# Antibody Fv design against MoaD

The target is the bacterial molybdenum cofactor biosynthesis protein MoaD.

Target sequence: MPIDLKCYATLAPLTPGNAGEFPIVDGETVLELAARLAIPHEEIKIVFVNGVTVELDHVLHDGDRVGIFPPVGGG

Starting heavy chain (HC) and light chain (LC), each numbered sequentially: VH: EVQLVQSGAEVKKPGSSVKVSCKASGGSFRNYIYSWVRQAPGQGLEWMGAILPIVGFINYAQKFQGRVTITADESTSTAYMELSSLRSEDTAVYYCARMDPFTGLAAYWGQGTLVTVSS VL: NFMLTQPHSVSESPGKTVTISCTRSSGDIGSDPVQWYQQRPGSAPTTVIYENTKRPSGVPDRFSGSIDSSSNSASLTISGLKTEDEADYYCQSNDGTDISVVFGGGTKLTVL

The predicted pose of the binder on its target:
């Protein structure tokens, strides 16, 4: 089962077309997901999974709600 | 238990400024969006701007850009909204709301702060 | 950069069903979750529907929400109308990739 993915601000252009039901690989971490999305790790400030902040080595699961925020916020 | 407690009502003269506070309880203050929404007498809800403290994102509605400043103090779990160059049409009830950053749901609202601008 | 348009007022008799529309001006209604709030005079808004269709605990199941991609709109439906349902109702969504918020203009529901 997929995840629900949102990429914010300057990361928004990297959002895949199927982000609302984005497939993950079993045991995939946030860092590995970011690599598949072509998001450099230095462009990630905060990641929310199901409403709580996580580290880049956090293992994702089917049904997760994942929000990725860059260091530079909106205006 | 989540509560948003706002500062008390204010009476202001045109041309002055007002700063309204919104103290949040319930923990995890920095992880939520704090929005400011006003409502003039007999009118609808009007979004003014918001802050997400953990990232430092701030965004203002275009109508208020240049007159509104929104800040947060994580040490006191308090969000602030300051509106400058007040006019009589700024008379309204000012609400803070705590919003989920993923869904945008405003599950918790402050009690509102009446700001009256009169000469 | 979109608007949410609601009818200014609706009215219906007790026991009947009313539907309040919320039409999105650009982009897909399904792109951003739609919330519905009830507001009584002198009070802050309270949530009656979130994430298009979900009810918070304590909200009666006669409140329901839906979205319709063909009309690019959300709807709040209240069946079995009661006099206590008389209030202002607002739809709300977020503007995609930042923390901007859009409210509908509000709908005054009268129960006669």
């Amino acid at each position: 089962m997929p995840i629900d993915l949102k990429c914010y601000a300057t990361l928004a252009p990297l959002t895949p077309g199927n982000a609302g039901e984005f497939p993950i690989v079993d045991g995939e971490t946030v860092l590995e997901l970011a690599a598949r999305l072509a998001i450099p790790h230095e462009e990630i400030k905060i990641v929310f999974v199901n409403g709580v902040t996580v580290e880049l080595d956090h293992v994702l699961h089917d049904g997760d709600r994942v929000g990725i925020f860059p260091p530079v916020g909106g205006g | 238990e989540v509560q948003l407690v706002q500062s008390g009502a204010e009476v202001k003269k045109p041309g002055s400024s007002v700063k309204v506070s919104c103290k949040a309880s319930g923990g995890s203050f920095r992880n939520y969006i704090y929005s400011w929404v006003r409502q003039a007498p007999g009118q609808g809800l009007e979004w003014m701007g918001a802050i997400l403290p953990i990232v430092g994102f701030i965004n203002y509605a275009q109508k208020f850009q240049g007159r509104v400043t929104i800040t947060a103090d994580e040490s006191t779990s308090t969000a602030y909204m300051e509106l400058s160059s007040l006019r009589s049409e700024d008379t309204a009830v000012y609400y803070c709301a705590r919003m989920d950053p993923f869904t945008g749901l405003a599950a918790y609202w402050g009690q509102g702060t009446l700001v009256t601008v009169s000469s | 950069n979109f608007m949410l348009t609601q009818p200014h007022s609706v009215s219906e008799s007790p026991g009947k069903t009313v539907t309040i529309s919320c039409t999105r001006s650009s982009g897909d209604i399904g792109s951003d979750p739609v919330q519905w709030y009830q507001q009584r005079p002198g009070s802050a808004p309270t949530t009656v529907i979130y994430e298009n269709t979900k009810r918070p605990s304590g909200v009666p199941d006669r409140f329901s929400g839906s979205i319709d991609s063909s009309s690019n709109s959300a709807s709040l439906t209240i069946s079995g109308l009661k006099t206590e349902d008389e209030a202002d109702y607002y739809c709300q969504s977020n503007d995609g990739t930042d923390i901007s918020v859009v409210f509908g203009g509000g709908t005054k529901l009268t129960v006669l």

All structures and changes in binding described here are computed predictions, not measurements.

## 1. HC N31D/F102E

The predicted effect of HC N31D/F102E is strongly negative. In the starting design, HC N31 touches target F48, while HC F102 in CDR-H3 lies against target D4, K6, R65, V66 and G67 and makes a backbone hydrogen bond to K6. The variant cannot be placed reliably on the target. Burying acidic groups may be costly even near lysine and arginine, but the two replacements cannot be judged separately.

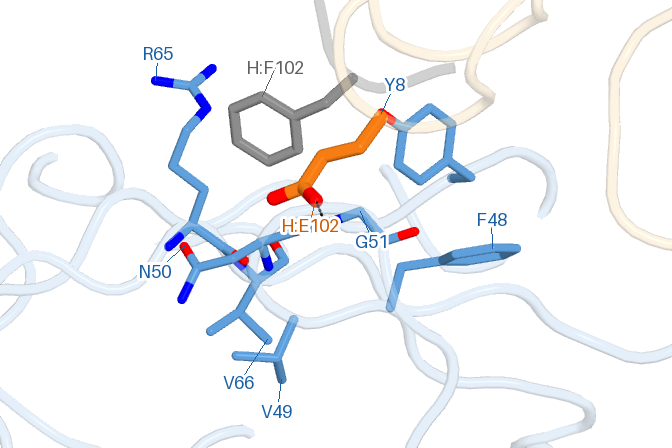
HC F102E near target Y8, F48 and R65, with the old side chain in gray, the new one in orange and target residues in blue. These views use one predicted model apiece and draw its polar contacts as dashes; only those that persist from model to model count as bonds in the text.

## 2. HC F57L

HC F57L is predicted to be about neutral, so the starting design stays. The phenylalanine in CDR-H2 spans target A9, F69, P70, V72 and G73, whereas leucine reaches only F69. HC F102 also loses its contact with target G67. The ring's wider reach apparently adds little as long as a hydrophobic side chain still meets target F69.

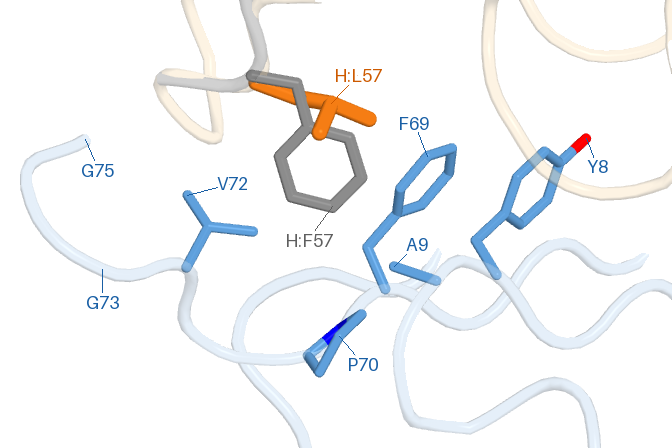
HC F57L beside target A9, F69, P70 and V72.

## 3. HC F57V/F102D

Combining HC F57V/F102D has a large negative predicted effect. No dependable model of the complex emerges, so the new contacts are unknown. The variant gives up two aromatic rings, one on target F69 and one by target K6 and R65. A small valine and a short, charged aspartate probably cannot cover the same surface.

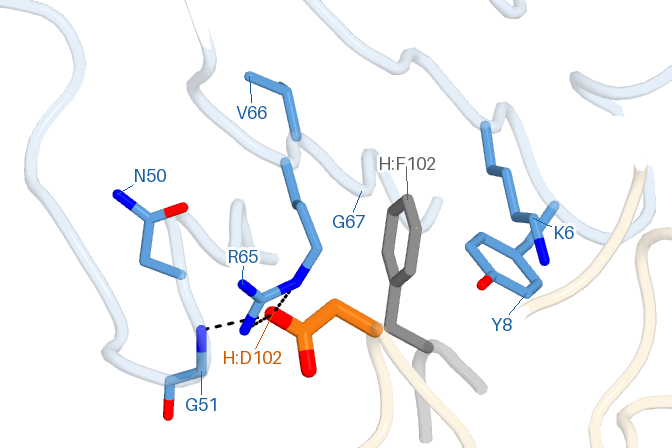
HC F102D with target K6, Y8, R65 and V66.

## 4. HC V55E and LC E51F

For HC V55E with LC E51F, the prediction is sharply negative. HC V55 originally rests on target I46 and F69, and LC E51 in CDR-L2 forms a salt bridge with target R65. The variant's position on the target is uncertain. Placing a charge on a hydrophobic patch or removing the arginine's partner could each be responsible.

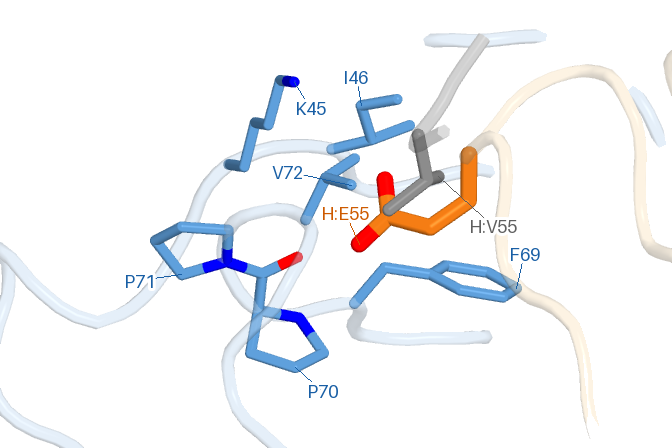
HC V55E near target K45, I46 and F69.

## 5. HC F57M/P101V

HC F57M/P101V has a positive predicted effect and becomes the best design so far. HC M57 keeps target F69 and V72 from the old ring's contacts. In CDR-H3, HC V101 retains proline's backbone hydrogen bond to target Y8 and its contact with F48, and also reaches F69. HC F102 loses target G67. Better hydrophobic packing around target F69 is a plausible reason for the gain, though neither replacement is tested alone.

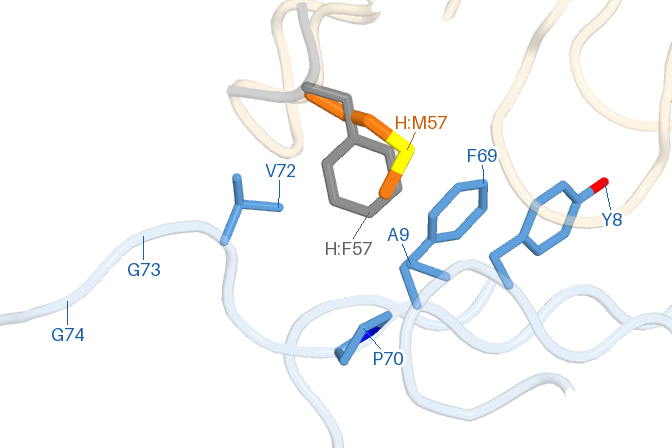
HC F57M alongside target A9, F69 and V72.

## 6. HC V55I and LC T97G

Together, HC V55I and LC T97G leave predicted binding essentially unchanged and are not kept. The larger isoleucine adds target V72 to valine's contacts with I46 and F69. Glycine in CDR-L3 preserves the backbone hydrogen bond with target A9 but loses threonine's contact with A12. A small gain and a small loss may cancel, or neither may matter much.

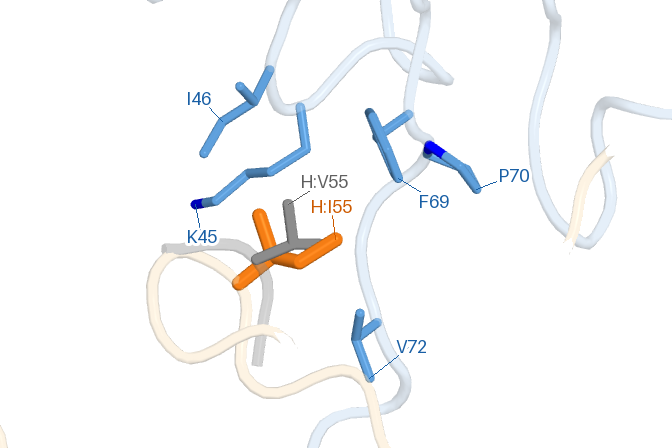
HC V55I with target I46, F69 and V72.

## 7. HC N31F/F102M

A strongly negative predicted effect follows from HC N31F/F102M. HC N31 only grazes target F48 and T53, while phenylalanine packs against both and against I46. HC M102 keeps target R65 and V66 but trades D4 and K6, including the hydrogen bond, for F48, G51 and G67.

Elsewhere, HC V101 loses its hydrogen bond to target Y8, HC I54 leaves target F48, and HC V55 shifts from target I46 to K45. The interface appears to rearrange, and a new salt bridge between LC D32 and target K6 does not make up for it.

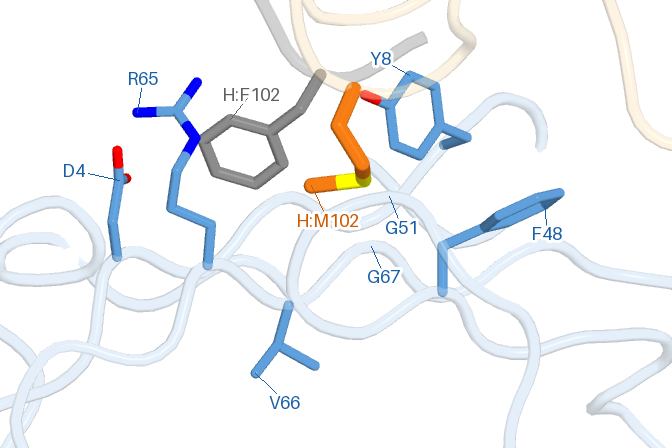
HC F102M among target D4, F48, G51 and R65.

## 8. HC N31I/V55N/F102Q and LC E51W

The predicted effect of HC N31I/V55N/F102Q with LC E51W is large and negative. HC I31 settles against target F48, and the polar HC N55 exchanges target F69 for V72. HC Q102 hydrogen bonds to the target backbone at N50, G51 and R65 but loses the ring's contacts with D4, K6 and V66. LC W51 lies against target R65 without the salt bridge.

LC D32 and LC G96 gain interactions with target K6, while HC V101 again loses its bond to target Y8 and HC I54 its contact with F48. The added polar contacts seem a poor substitute for those displaced.

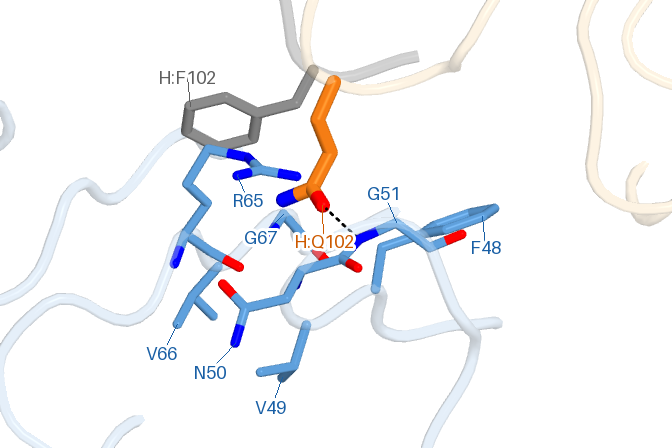
HC F102Q near target F48, N50, G51 and R65.

## 9. HC L52I

HC L52I makes no appreciable predicted difference, and variant 5 remains the best design so far. Both isomers contact target F69 from CDR-H2, suggesting that this hydrophobic site tolerates either branching pattern.

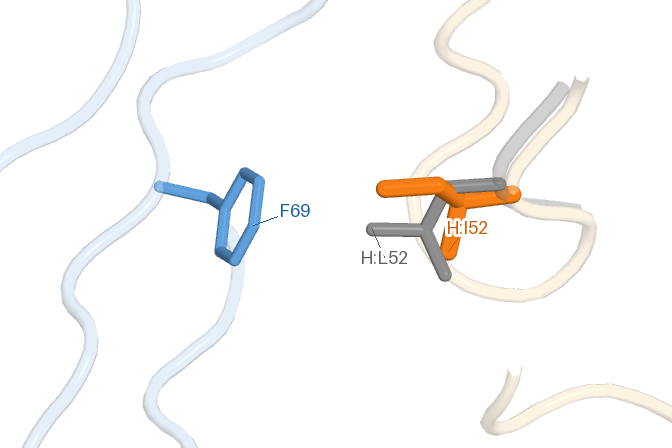
HC L52I next to target F69.

## 10. LC G96S

With LC G96S, the predicted effect is neutral, and glycine stays. It skims target C7 and Y8, while serine skims K6 and Y8. Neither engages the target firmly, which may explain why the added hydroxyl group brings nothing.

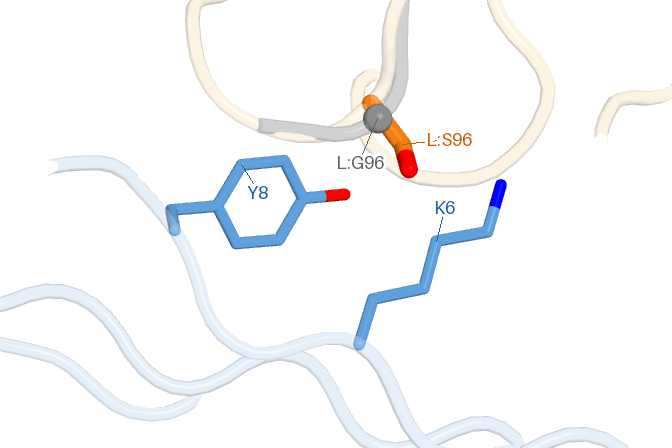
LC G96S beside target K6 and Y8.

## 11. HC V55I/F102L and LC G96P/T97R

HC V55I/F102L with LC G96P/T97R gives a strongly negative prediction. HC I55 adds target K45 and V72. HC L102 keeps target R65 but moves from D4, K6 and V66 to Y8, F48 and N50, losing the hydrogen bond to K6. LC P96 presses on target K6 and Y8 and takes over the backbone bond with A9, leaving LC R97 with only target A12. The salt bridge from LC D32 to target K6 appears again.

Every variant that replaces HC F102 fares much worse, even with a hydrophobic substitute. This points to a need for the flat ring, although other replacements always accompany its loss.

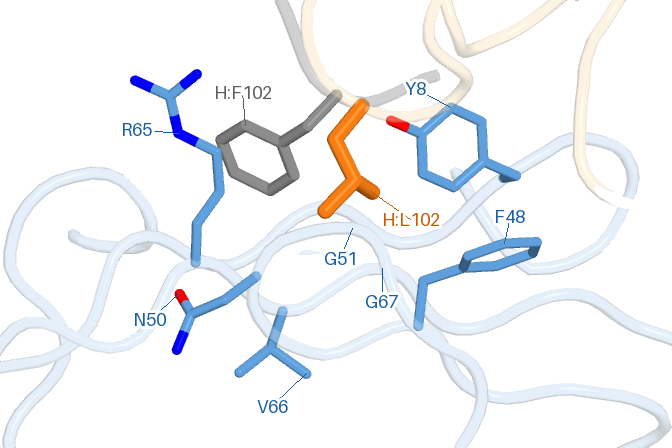
HC F102L with target Y8, F48, N50 and R65.

## 12. HC V101Y

HC V101Y has a negligible predicted effect and is not adopted. Tyrosine keeps valine's backbone hydrogen bond to target Y8 and its contacts with F48 and F69, and adds packing against Y8. There seems to be room for a ring here, but no reward for it.

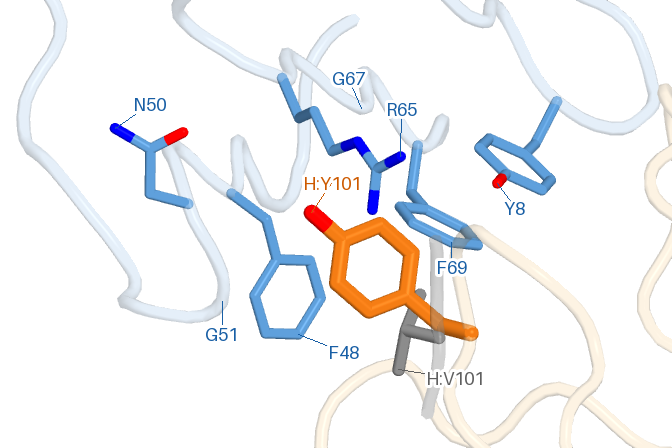
HC V101Y among target Y8, F48 and F69.

## 13. HC T103I

Predicted binding holds about level with HC T103I, so threonine is retained. Isoleucine turns a glancing contact with target R65 into firmer packing. The contacts do not explain why this brings no benefit.

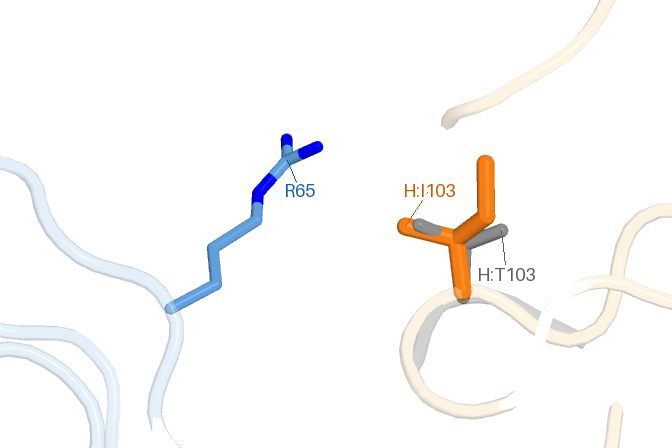
HC T103I next to target R65.

## 14. LC P33F

The predicted effect of LC P33F is positive, making this variant the best design so far. Proline in CDR-L1 scarcely reaches target K6, whereas phenylalanine lies against target R65. As the only replacement, it earns the credit. Aromatic rings pair well with arginine's flat guanidinium group and aliphatic stem, which may account for the gain.

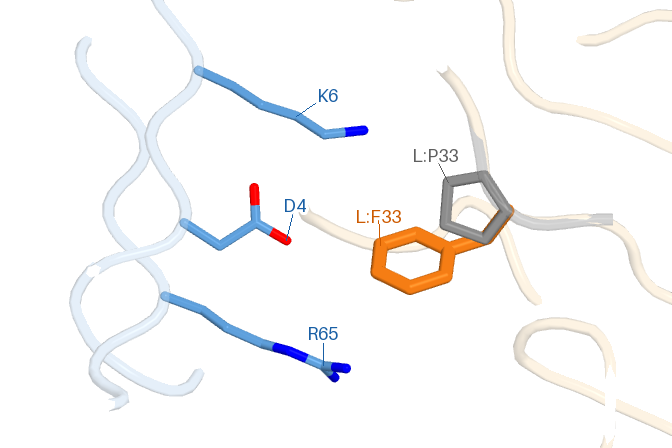
LC P33F near target D4, K6 and R65.

## 15. HC V55I/M57Y and LC D95E/T97G

HC V55I/M57Y with LC D95E/T97G has a positive predicted effect, and all four replacements are carried forward. HC I55 adds target K45 and V72 to I46 and F69, and HC Y57 adds target A9 to F69 and V72. LC position 95 has no stable target contact before or after. LC G97 keeps the backbone bond with target A9 and loses A12.

Nearby, HC L52 gains target F48 as HC I54 loses it, LC I99 meets target F69, and LC D32 forms a salt bridge with target K6. HC V55I with LC T97G is neutral in variant 6, which hints at a role for HC Y57 or for the combination, but no single cause is isolated.

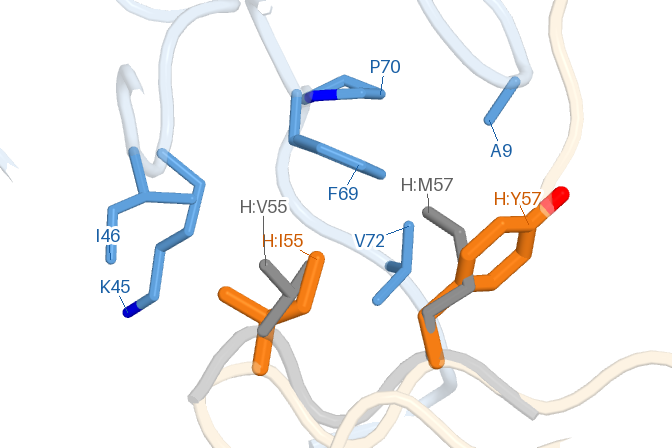
HC V55I/M57Y with target A9, K45, I46, F69 and V72.

## Final design

Variant 15 is the best overall, with a large positive predicted effect relative to the start and a confidently modelled interface. It carries HC V55I/F57Y/P101V and LC P33F/D95E/T97G.

Final sequence: VH: EVQLVQSGAEVKKPGSSVKVSCKASGGSFRNYIYSWVRQAPGQGLEWMGAILPIIGYINYAQKFQGRVTITADESTSTAYMELSSLRSEDTAVYYCARMDVFTGLAAYWGQGTLVTVSS VL: NFMLTQPHSVSESPGKTVTISCTRSSGDIGSDFVQWYQQRPGSAPTTVIYENTKRPSGVPDRFSGSIDSSSNSASLTISGLKTEDEADYYCQSNEGGDISVVFGGGTKLTVL

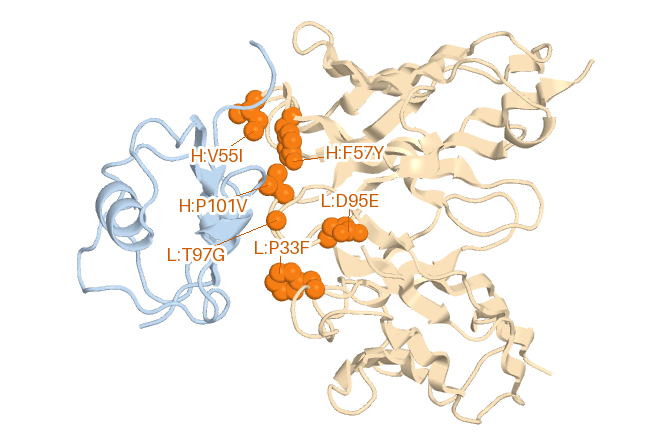
The whole final complex, with the target in pale blue, the binder in pale orange and side chains that differ from the start as orange spheres.

## What the predictions favor

The predictions favor hydrophobic cover over target I46, F48, F69 and V72. Aliphatic side chains at HC 52, 54, 55 and 101 and LC 99 supply it, together with tyrosine at HC 57. Several nonpolar or aromatic shapes are tolerated here, and extra contacts do not always help.

Around target K6 and R65, they favor phenylalanine at HC 102 and LC 33, with acidic partners at LC 32 and 51. The salt bridge from LC D32 also occurs in poor variants, so it is not sufficient alone. Backbone hydrogen bonds from HC 101, HC 102 and LC 97 to target Y8, K6 and A9, respectively, complete the interface.

The main change to avoid is replacing HC F102. A charged or polar residue at HC 55 combined with loss of LC E51 is also disfavored. Both cautions rest on variants with several replacements.